Changing a Minibinder Against Altered Inheritance of Mitochondria Protein 41

A phenylalanine at the end of a helix marks this site on altered inheritance of mitochondria protein 41 from Agaricineae. Leucines and isoleucines lie nearby, and charged side chains line the helices beyond. The binder is a helical protein of 74 residues. All structures and changes in binding described here are computed, and none has been measured.

Target sequence: MSRKSQSVLSEVNAADKNSAEPIPSPAIADIIRKAVQKRTEAAAQFIQASRPELAEKENKEAELLSTFLPPLLSEDAIDAHISSILETVPLTDGKKSLGLVLKEFYSRVNKSEVDSNLVKQRVETLVKQRLS

Starting binder: SAEEEIERFERYLAQGMSPAEALLKLAEEIKSAGPRSEEERREYREAFGLVLKRFREVDEERQEERRALLRRRQ

Co-folded model of the target and the binder:
């Protein structure tokens, strides 16, 4: 009989010493992040449907789940990644450059490690600066 | 003991908790259990992984509930 080869709990073990809170593994973080995204999207749908009480419920659940997530990359760390990408990716079309930089960024950095809105904001800023 | 944690997760859902609330409550109870033996830590880690699989299943079912609530608006 094959044993279970890996569980989410085995990755949490490293965070358990004198810490009161385990550090979620990448697999746990991905599950939680997707659940947060679903709730954020549902909240937007409920706002569009004029159901703000349901949107608030979804947003509250998203906040609860977000307490599981590890600290996100800082703005400075995000900027460092983007600047590195800008050294290696040709910016031949200003309008398409944002998409290319975003695609490359997420090939290097897991979405669970960053605030996606902050990433988009920083990409827009740094690409605009580079092209000006 | 994995079965016990799954049963607790299901009980929280049956009490009316959302999947997010049930998962958080279970995780907080596991975290606050105090000093853990090596065996208890292994059991809780395994149980939490299985609870996460169940959480994903329940969360997919919630999508149908969201659609139904949006239809009631129409």
């Amino acid at each position: 009989m094959s044993r279970k080869s890996q569980s989410v709990l085995s990755e949490v073990n490293a965070a358990d010493k004198n810490s009161a809170e385990p550090i979620p593994s990448p697999a746990i973080a991905d599950i939680i992040r997707k659940a947060v995204q679903k709730r954020t999207e549902a909240a937007a749908q409920f706002i569009q449907a004029s159901r703000p009480e349901l949107a608030e419920k979804e947003n509250k659940e998203a906040e609860l789940l977000s307490t599981f997530l590890p600290p996100l990359l800082s703005e400075d760390a995000i900027d460092a990644h983007i600047s590195s990408i800008l050294e290696t990716v040709p910016l031949t079309d200003g309008k398409k450059s944002l998409g290319l930089v975003l695609k490359e960024f997420y090939s290097r950095v897991n979405k669970s490690e960053v605030d996606s809105n902050l990433v988009k904001q920083r990409v827009e800023t740094l690409v605009k600066q580079r092209l000006s | 003991s994995a079965e016990e944690e799954i049963e607790r997760f299901e009980r929280y859902l049956a009490q009316g908790m959302s999947p997010a609330e049930a998962l958080l409550k279970l995780a907080e109870e596991i975290k606050s259990a105090g000093p853990r033996s090596e065996e208890e830590r292994r059991e809780y880690r395994e149980a939490f992984g299985l609870v996460l699989k169940r959480f994903r299943e329940v969360d997919e079912e919630r999508q149908e509930e969201r659609r139904a609530l949006l239809r009631r608006r129409q």

Every change is made in the binder, on the best design so far, which is initially the starting sequence.

1. Arg41Glu/Tyr44Pro/Leu52Pro replaces an arginine resting on the target's Asp16, a tyrosine without steady contact, and a leucine against the target's Ile28. In simulations, this design binds far less favorably than the starting one. No reliable pose emerges. Two prolines probably disrupt the binder's third helix, and glutamate may repel the aspartate.

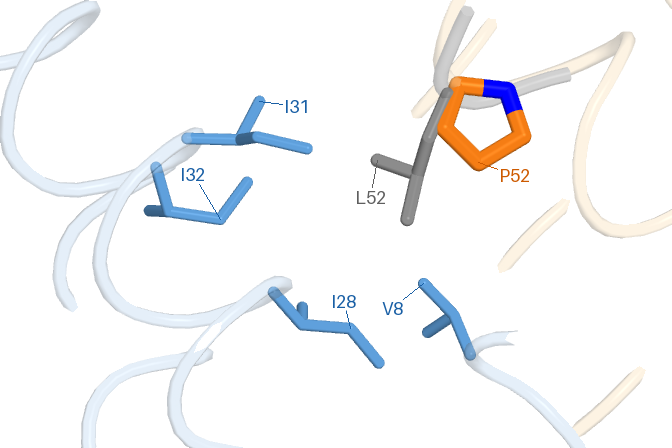
Leu52Pro near the target's Ile28, Ile31 and Ile32, with the old side chain gray, the new one orange and target residues blue. In every panel, a dashed line is a polar contact in that particular model; the description keeps to bonds found in a majority of the models.

2. Glu43Gln/Phe48His/Leu70Asn alters a glutamate with no steady partner, a phenylalanine on the target's Leu9, and a leucine on the target's Gln45 and Phe46. The predicted bond is much weaker, and the binder cannot be placed with confidence. Making two greasy contact residues polar is a plausible cause.

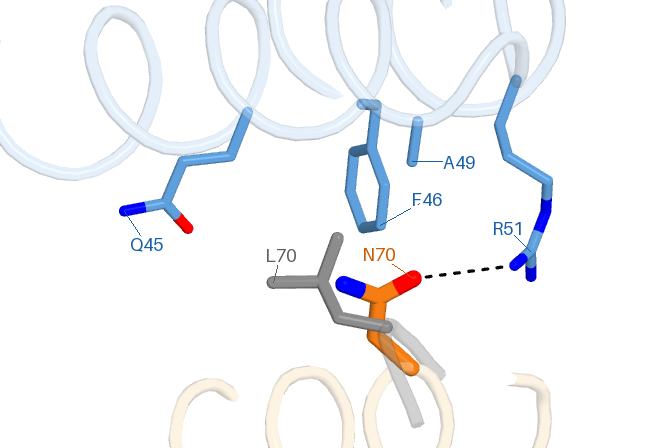
Leu70Asn beside the target's Gln45 and Phe46.

3. Ala20Gly/Leu23His/Arg66Glu changes residues lying against the target's Glu61 and Leu65, its Phe68, and its Phe46 and Glu58, respectively. The model indicates severely impaired binding, with no dependable pose. Reversing the charge at 66 would turn a salt bridge with Glu58 into repulsion, while the other changes probably sacrifice nonpolar packing.

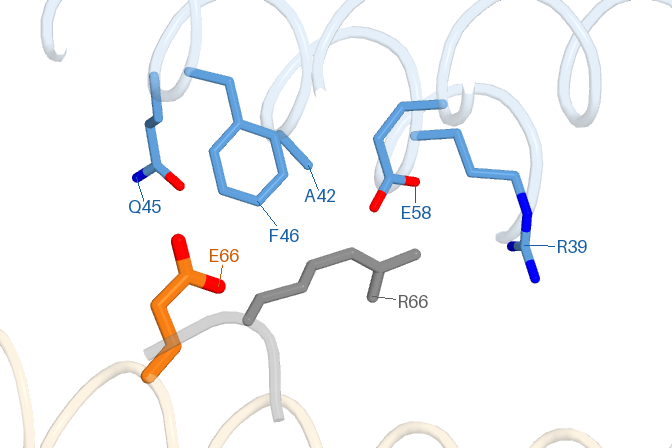
Arg66Glu near the target's Arg39, Phe46 and Glu58.

4. Ala20Tyr/Gly49Phe/Leu70Met enlarges the alanine facing the target's Glu61 and Leu65 and a glycine without steady contact, and replaces the leucine on the target's Gln45 and Phe46. It is predicted to produce far looser binding. The pose is uncertain, but tyrosine may simply not fit where alanine does.

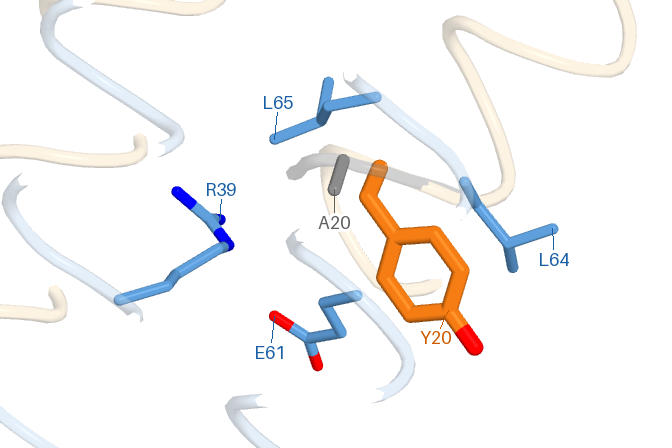
Ala20Tyr among the target's Glu61, Leu64 and Leu65.

5. Leu23Trp/Glu46Gln/Arg73Thr replaces the leucine on the target's Phe68, a glutamate with no regular partner, and an arginine hydrogen-bonded to the backbone of the target's Ala49. This is likely a setback. The binder shifts, Trp23 meets the target's Ile32 instead of Phe68, and Thr73 rests on its Arg51. The binder's Leu69 loses its backbone hydrogen bond to that arginine. Tryptophan may be too bulky for the leucine's place.

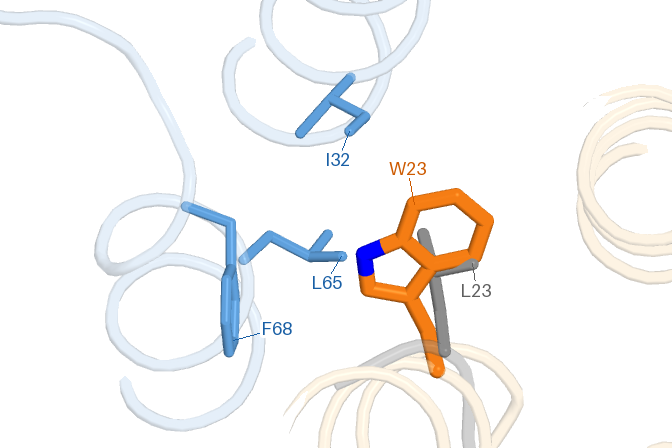
Leu23Trp with the target's Ile32, Leu65 and Phe68.

6. Glu21Leu/Arg66Tyr/Arg73Gln changes a glutamate grazing the target's Leu64 and the arginines bonded to its Glu58 and Ala49. The simulated complex is far less favorable than the best design so far. Tyr66 still touches the target's Phe46 and hydrogen-bonds to Glu58, but the salt bridge is gone. Gln73 moves onto the target's Arg51, and the binder's Leu69 loses both Phe46 and Arg51. A neutral hydrogen bond seems a poor substitute for the charge pair.

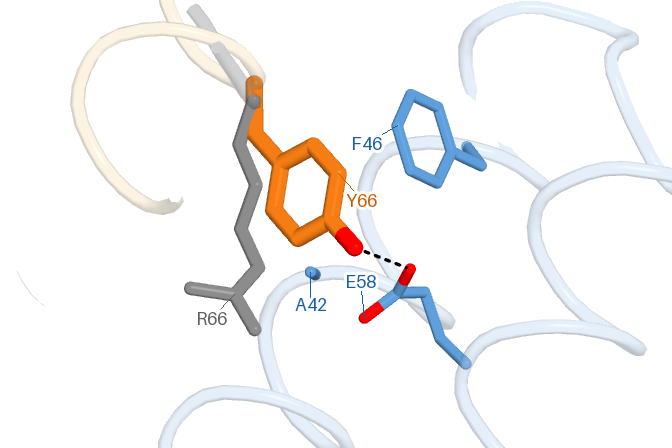
Arg66Tyr facing the target's Phe46 and Glu58.

7. Arg41Tyr/Tyr44Leu/Leu70Thr replaces the arginine on the target's Asp16, the unengaged tyrosine, and the leucine on the target's Gln45 and Phe46. The computed bond is weaker. In a shifted pose, Tyr41 lies on the target's Ala15, Thr70 only brushes the leucine's partners, and the binder's Glu60 loses its salt bridge to the target's Lys38. Threonine is probably too short and polar to cover Phe46.

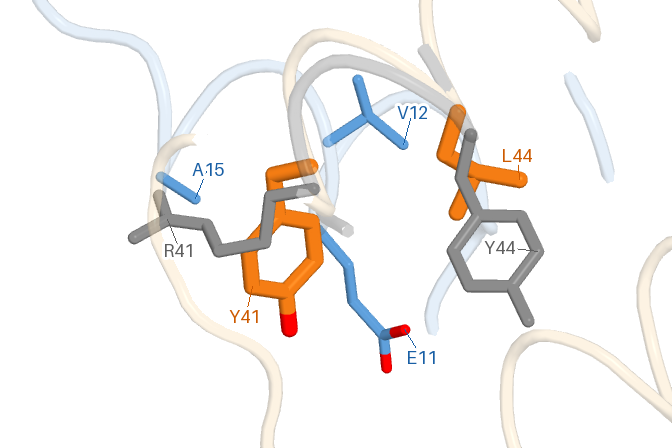
Arg41Tyr/Tyr44Leu near the target's Glu11, Val12 and Ala15.

8. Leu23Lys/Arg66Met/Leu69Gln alters the leucine on the target's Phe68, the arginine paired with its Glu58, and the leucine on its Phe46. Modelling gives greatly impaired binding and no trustworthy pose. Polar side chains would now face both aromatic rings, and methionine cannot form the salt bridge; any of these could be responsible.

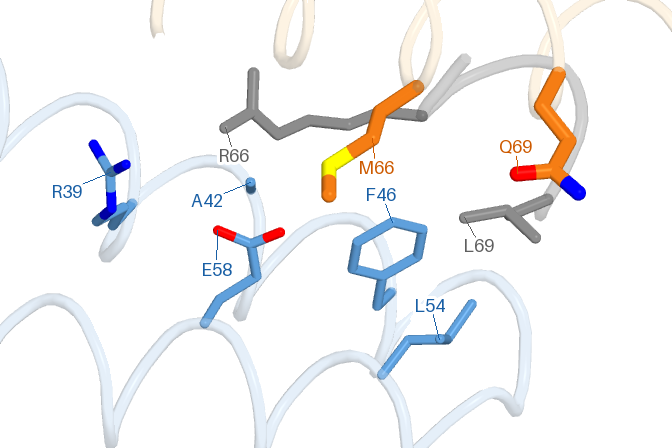
Arg66Met/Leu69Gln near the target's Phe46, Leu54 and Glu58.

9. Arg45Thr/Leu52Asp/Arg73Lys changes an arginine without steady contact, the leucine on the target's Ile28, and the arginine bonded to its Ala49. Looser binding is predicted. The binder shifts, Asp52 lands on the target's Ile31, and neither Thr45 nor Lys73 finds a lasting partner. Shielding a carboxylate from water against isoleucine is probably costly.

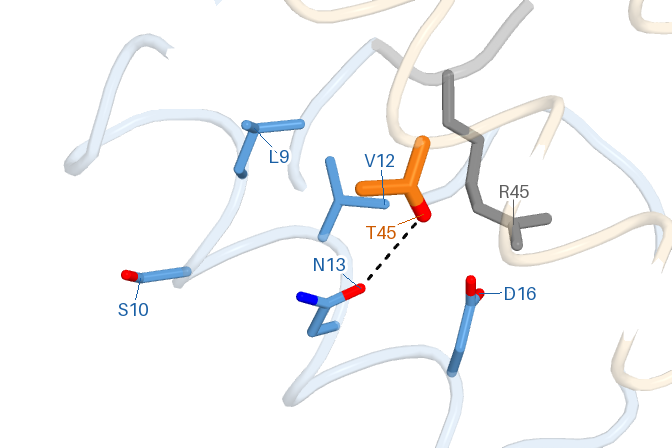
Arg45Thr near the target's Val12, Asn13 and Asp16.

10. Ala27His/Arg36Tyr/Gly49Tyr replaces an alanine on the target's Phe68 and two residues without steady contact, one in a loop. This is likely a wash, and the changes are not kept. His27 stays on Phe68, Tyr49 reaches the target's Val8, and Tyr36 remains free. Position 49 apparently has room for a ring, which directs suspicion in design 4 toward the other two changes.

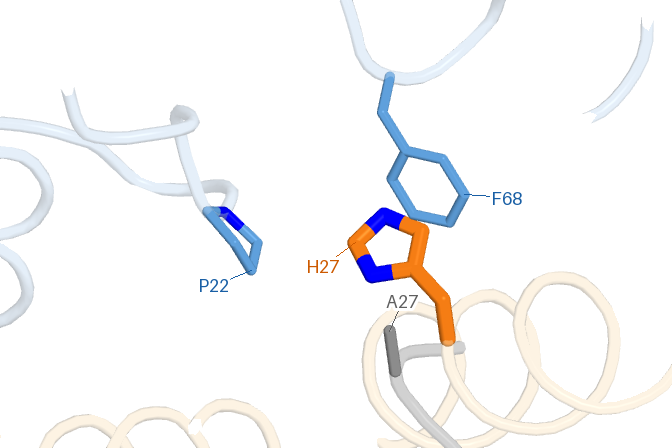
Ala27His beside the target's Pro22 and Phe68.

11. Pro19Val/Ala20Val/Arg45Ser changes a proline skimming the target's Arg39, the alanine on its Glu61 and Leu65, and the unpartnered arginine. In simulations it binds about as favorably as the best design so far, which stays in place. The pose shifts, Val20 adds the target's Leu64, and Ser45 touches its Val12, while the binder's Ser18 leaves Glu61. Modest growth at 20 appears tolerable.

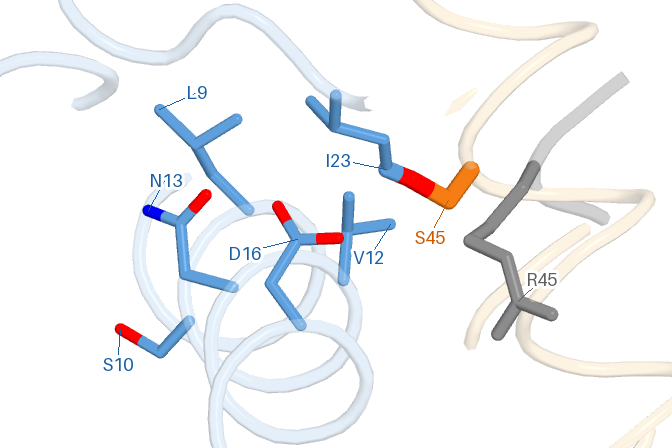
Arg45Ser near the target's Val12 and Asp16.

12. Arg41Tyr/Phe55Met/Glu60Gln replaces the arginine on the target's Asp16, a phenylalanine spanning its Ile31, Ala35 and Leu65, and the glutamate paired with its Lys38. The bond is predicted to be weaker. As the binder shifts, Tyr41 hydrogen-bonds to the Asp16 backbone, but Met55 keeps only Leu65 and Gln60 scarcely reaches Lys38. Methionine probably fills the hydrophobic space less well than a flat ring.

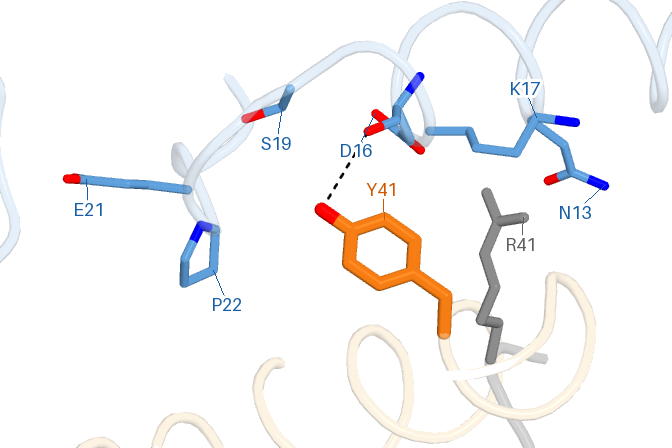
Arg41Tyr near the target's Asp16 and Ser19.

13. Leu24Ile/Tyr44Val/Phe55Trp alters a leucine on the target's Leu64 and Phe68, the unengaged tyrosine, and the phenylalanine on the target's Ile31, Ala35 and Leu65. The model reports impaired binding. Ile24 adds Leu65, but Trp55 gives up Ile31, and the binder's Leu69 parts from the target's Phe46 and Arg51. The larger ring may keep the helix from seating along its length.

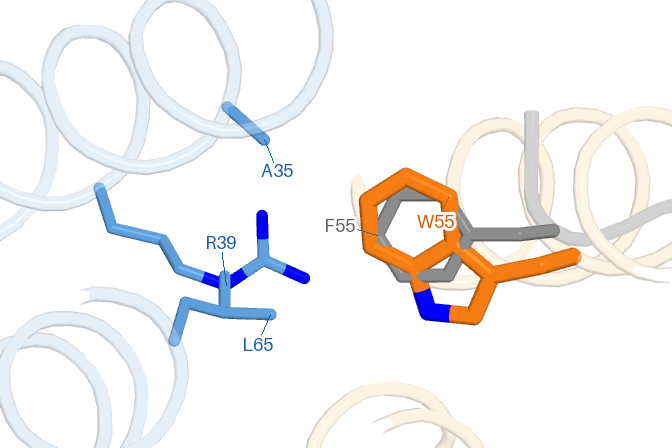
Phe55Trp against the target's Ala35, Arg39 and Leu65.

14. Leu24Phe/Leu52Val/Lys53Ile changes the leucine on the target's Leu64 and Phe68, the leucine on its Ile28, and a lysine without steady contact. It is predicted to produce tighter binding and becomes the best design so far. In a shifted pose, Phe24 lies on the target's Leu64 and Thr67, Val52 meets its Ile28, Ile31 and Ile32, and Ile53 joins in on Ile28. Better hydrophobic fit seems to outweigh losing the salt bridge between the binder's Glu60 and the target's Lys38, though no single change can be credited.

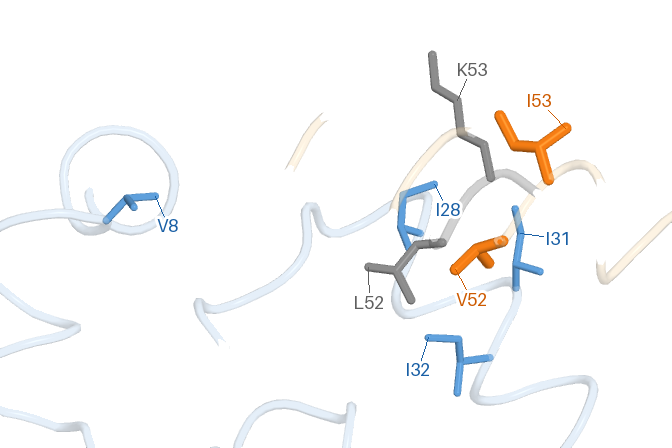
Leu52Val/Lys53Ile at the target's Ile28, Ile31 and Ile32.

15. Arg62Tyr/Gln63Arg/Arg73Ala, made on design 14, replaces an arginine with no steady partner, a glutamine grazing the target's Lys38, and an arginine now only brushing its Ala49 and Arg51. This is likely an improvement, and it too is carried forward. The pose shifts again. Tyr62 rests on and hydrogen-bonds to the target's Glu61, while Arg63 forms a salt bridge with its Glu58 despite lying close to the like-charged Arg39. The binder's Glu21 gains the target's Lys57, and Arg66 bonds to the backbone of the target's Leu54. This polar network probably explains the gain, although Ile53 leaves Ile28.

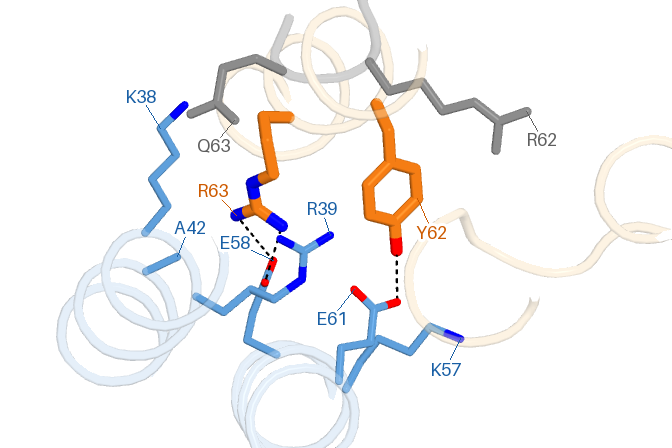
Arg62Tyr/Gln63Arg near the target's Arg39, Glu58 and Glu61.

16. Arg45Tyr/Glu46Tyr/Phe55Pro, made on design 15, changes an arginine now bonded to the target's Asp16 and Ile23 backbone, a free glutamate, and the phenylalanine on the target's Ala35 and Leu65. The simulated complex is far less favorable, with no reliable pose. Proline removes the ring and probably distorts the helix, and the lost salt bridge may add to the cost.

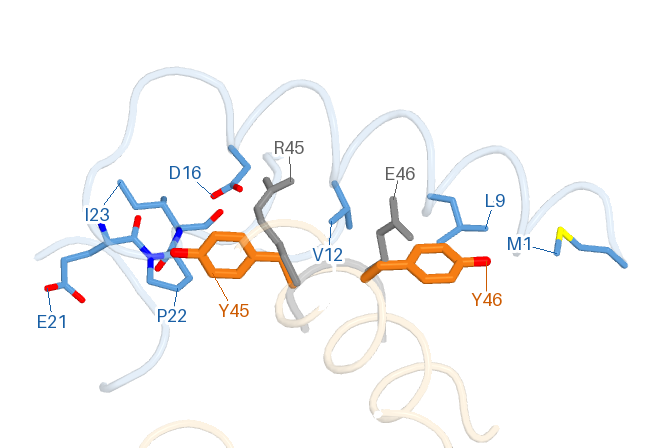
Arg45Tyr/Glu46Tyr near the target's Val12, Asp16 and Ile23.

17. Glu46Leu/Phe48Val/Tyr62Ala replaces the free glutamate, a phenylalanine that now lies on the target's Phe68, and the tyrosine on its Glu61. The computed bond is much weaker. Val48 still reaches Phe68, but Ala62 has no steady contact, and the bonds from the binder's Glu21 to Lys57 and Arg66 to Leu54 disappear. Removing two rings probably thins the packing and loosens the polar network.

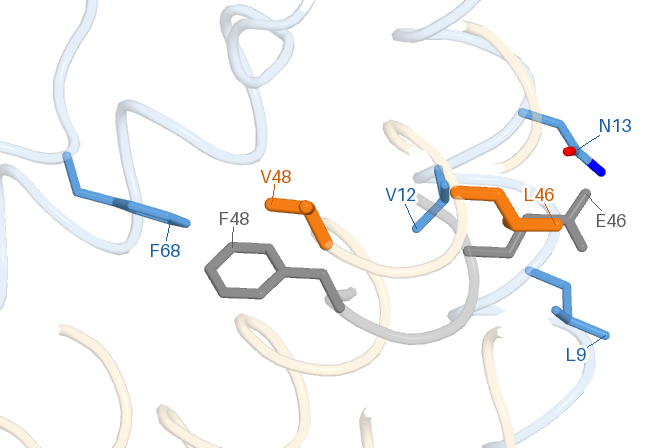
Glu46Leu/Phe48Val near the target's Val12 and Phe68.

18. Ser18Lys/Arg66Met/Leu70Met alters a loop serine hydrogen-bonded to the target's Glu61, the arginine holding its Leu54 and Glu58, and the leucine on its Gln45 and Phe46. Modelling indicates impaired binding. Lys18 hardly reaches Glu61, Met66 has no steady partner, and Met70 moves to Leu54. The binder's Tyr62 and Glu21 also lose their bonds to Glu61 and Lys57, suggesting that these polar contacts support one another.

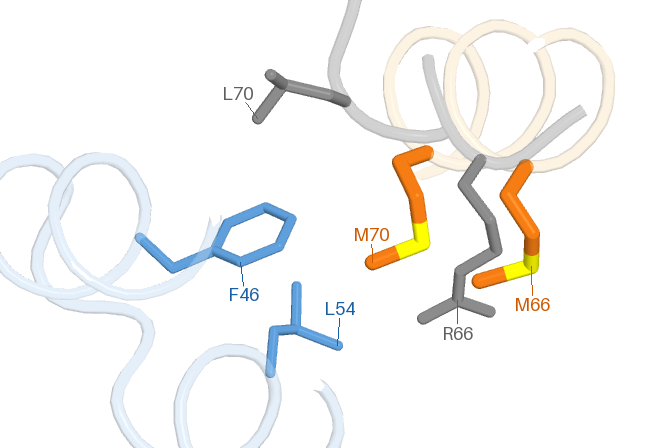
Arg66Met/Leu70Met beside the target's Phe46 and Leu54.

19. Leu50Asn/Arg66Trp/Leu69Phe changes a leucine without steady contact, the same arginine, and the leucine on the target's Phe46. The predicted result is looser binding. In a shifted pose, Trp66 lies on the target's Leu54 and Lys57, Phe69 loses contact, and the binder's salt bridges to Lys57 and Asp16 break. Aromatic bulk apparently cannot replace arginine's charge and hydrogen bonds.

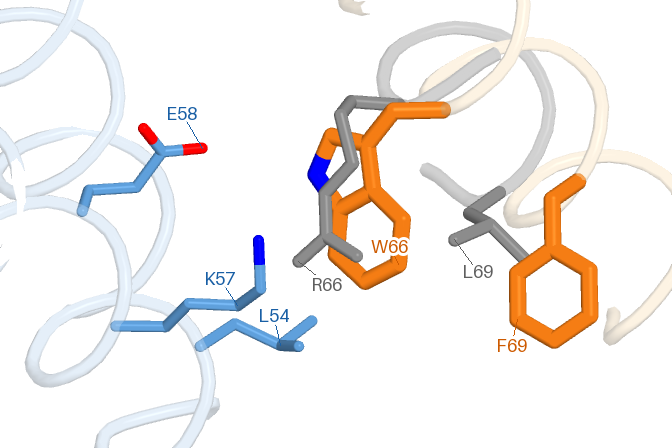
Arg66Trp/Leu69Phe near the target's Leu54, Lys57 and Glu58.

The best design overall is design 15, which carries Leu24Phe/Leu52Val/Lys53Ile/Arg62Tyr/Gln63Arg/Arg73Ala. It has a confidently modelled interface and is predicted to bind far better than the starting binder.

Final binder: SAEEEIERFERYLAQGMSPAEALFKLAEEIKSAGPRSEEERREYREAFGLVVIRFREVDEEYREERRALLRRAQ

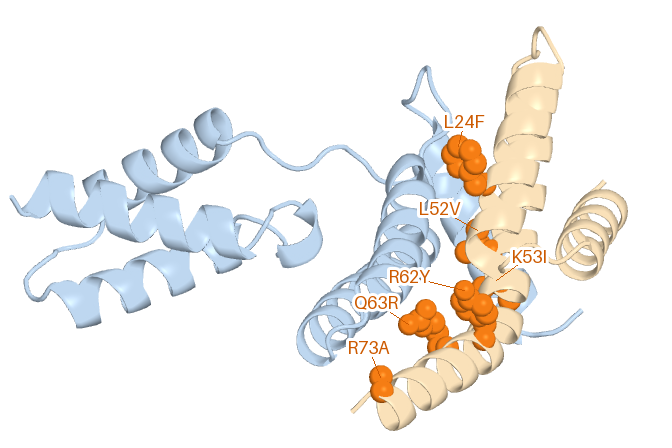
The final complex, with the target pale blue, the binder pale orange and side chains that differ from the start as orange spheres.

Because the changes came in threes, preferences at single positions are inferences. The predictions favor a closely fitted hydrophobic center. The binder's Leu23, Ala27 and Phe48 surround the target's Phe68, Phe24 covers its Leu64 and Thr67, and Val52 fits against its three isoleucines. Phe55 and a small residue at 20 meet the target's Leu65. Farther along, leucines at 69 and 70 cover the target's Phe46.

Around this packing, the predictions favor matched polar groups: arginines at 63 and 66 for the target's Glu58, Tyr62 and Ser18 for its Glu61, Glu21 for its Lys57, Asp59 for its Arg39, and arginines at 41 and 45 for its Asp16. They weigh against new prolines within the third helix, polar or charged residues at 23, 48, 52, 69 and 70, and larger rings at 23 and 55. Every design that gives up the arginine at 66 is predicted to bind less well.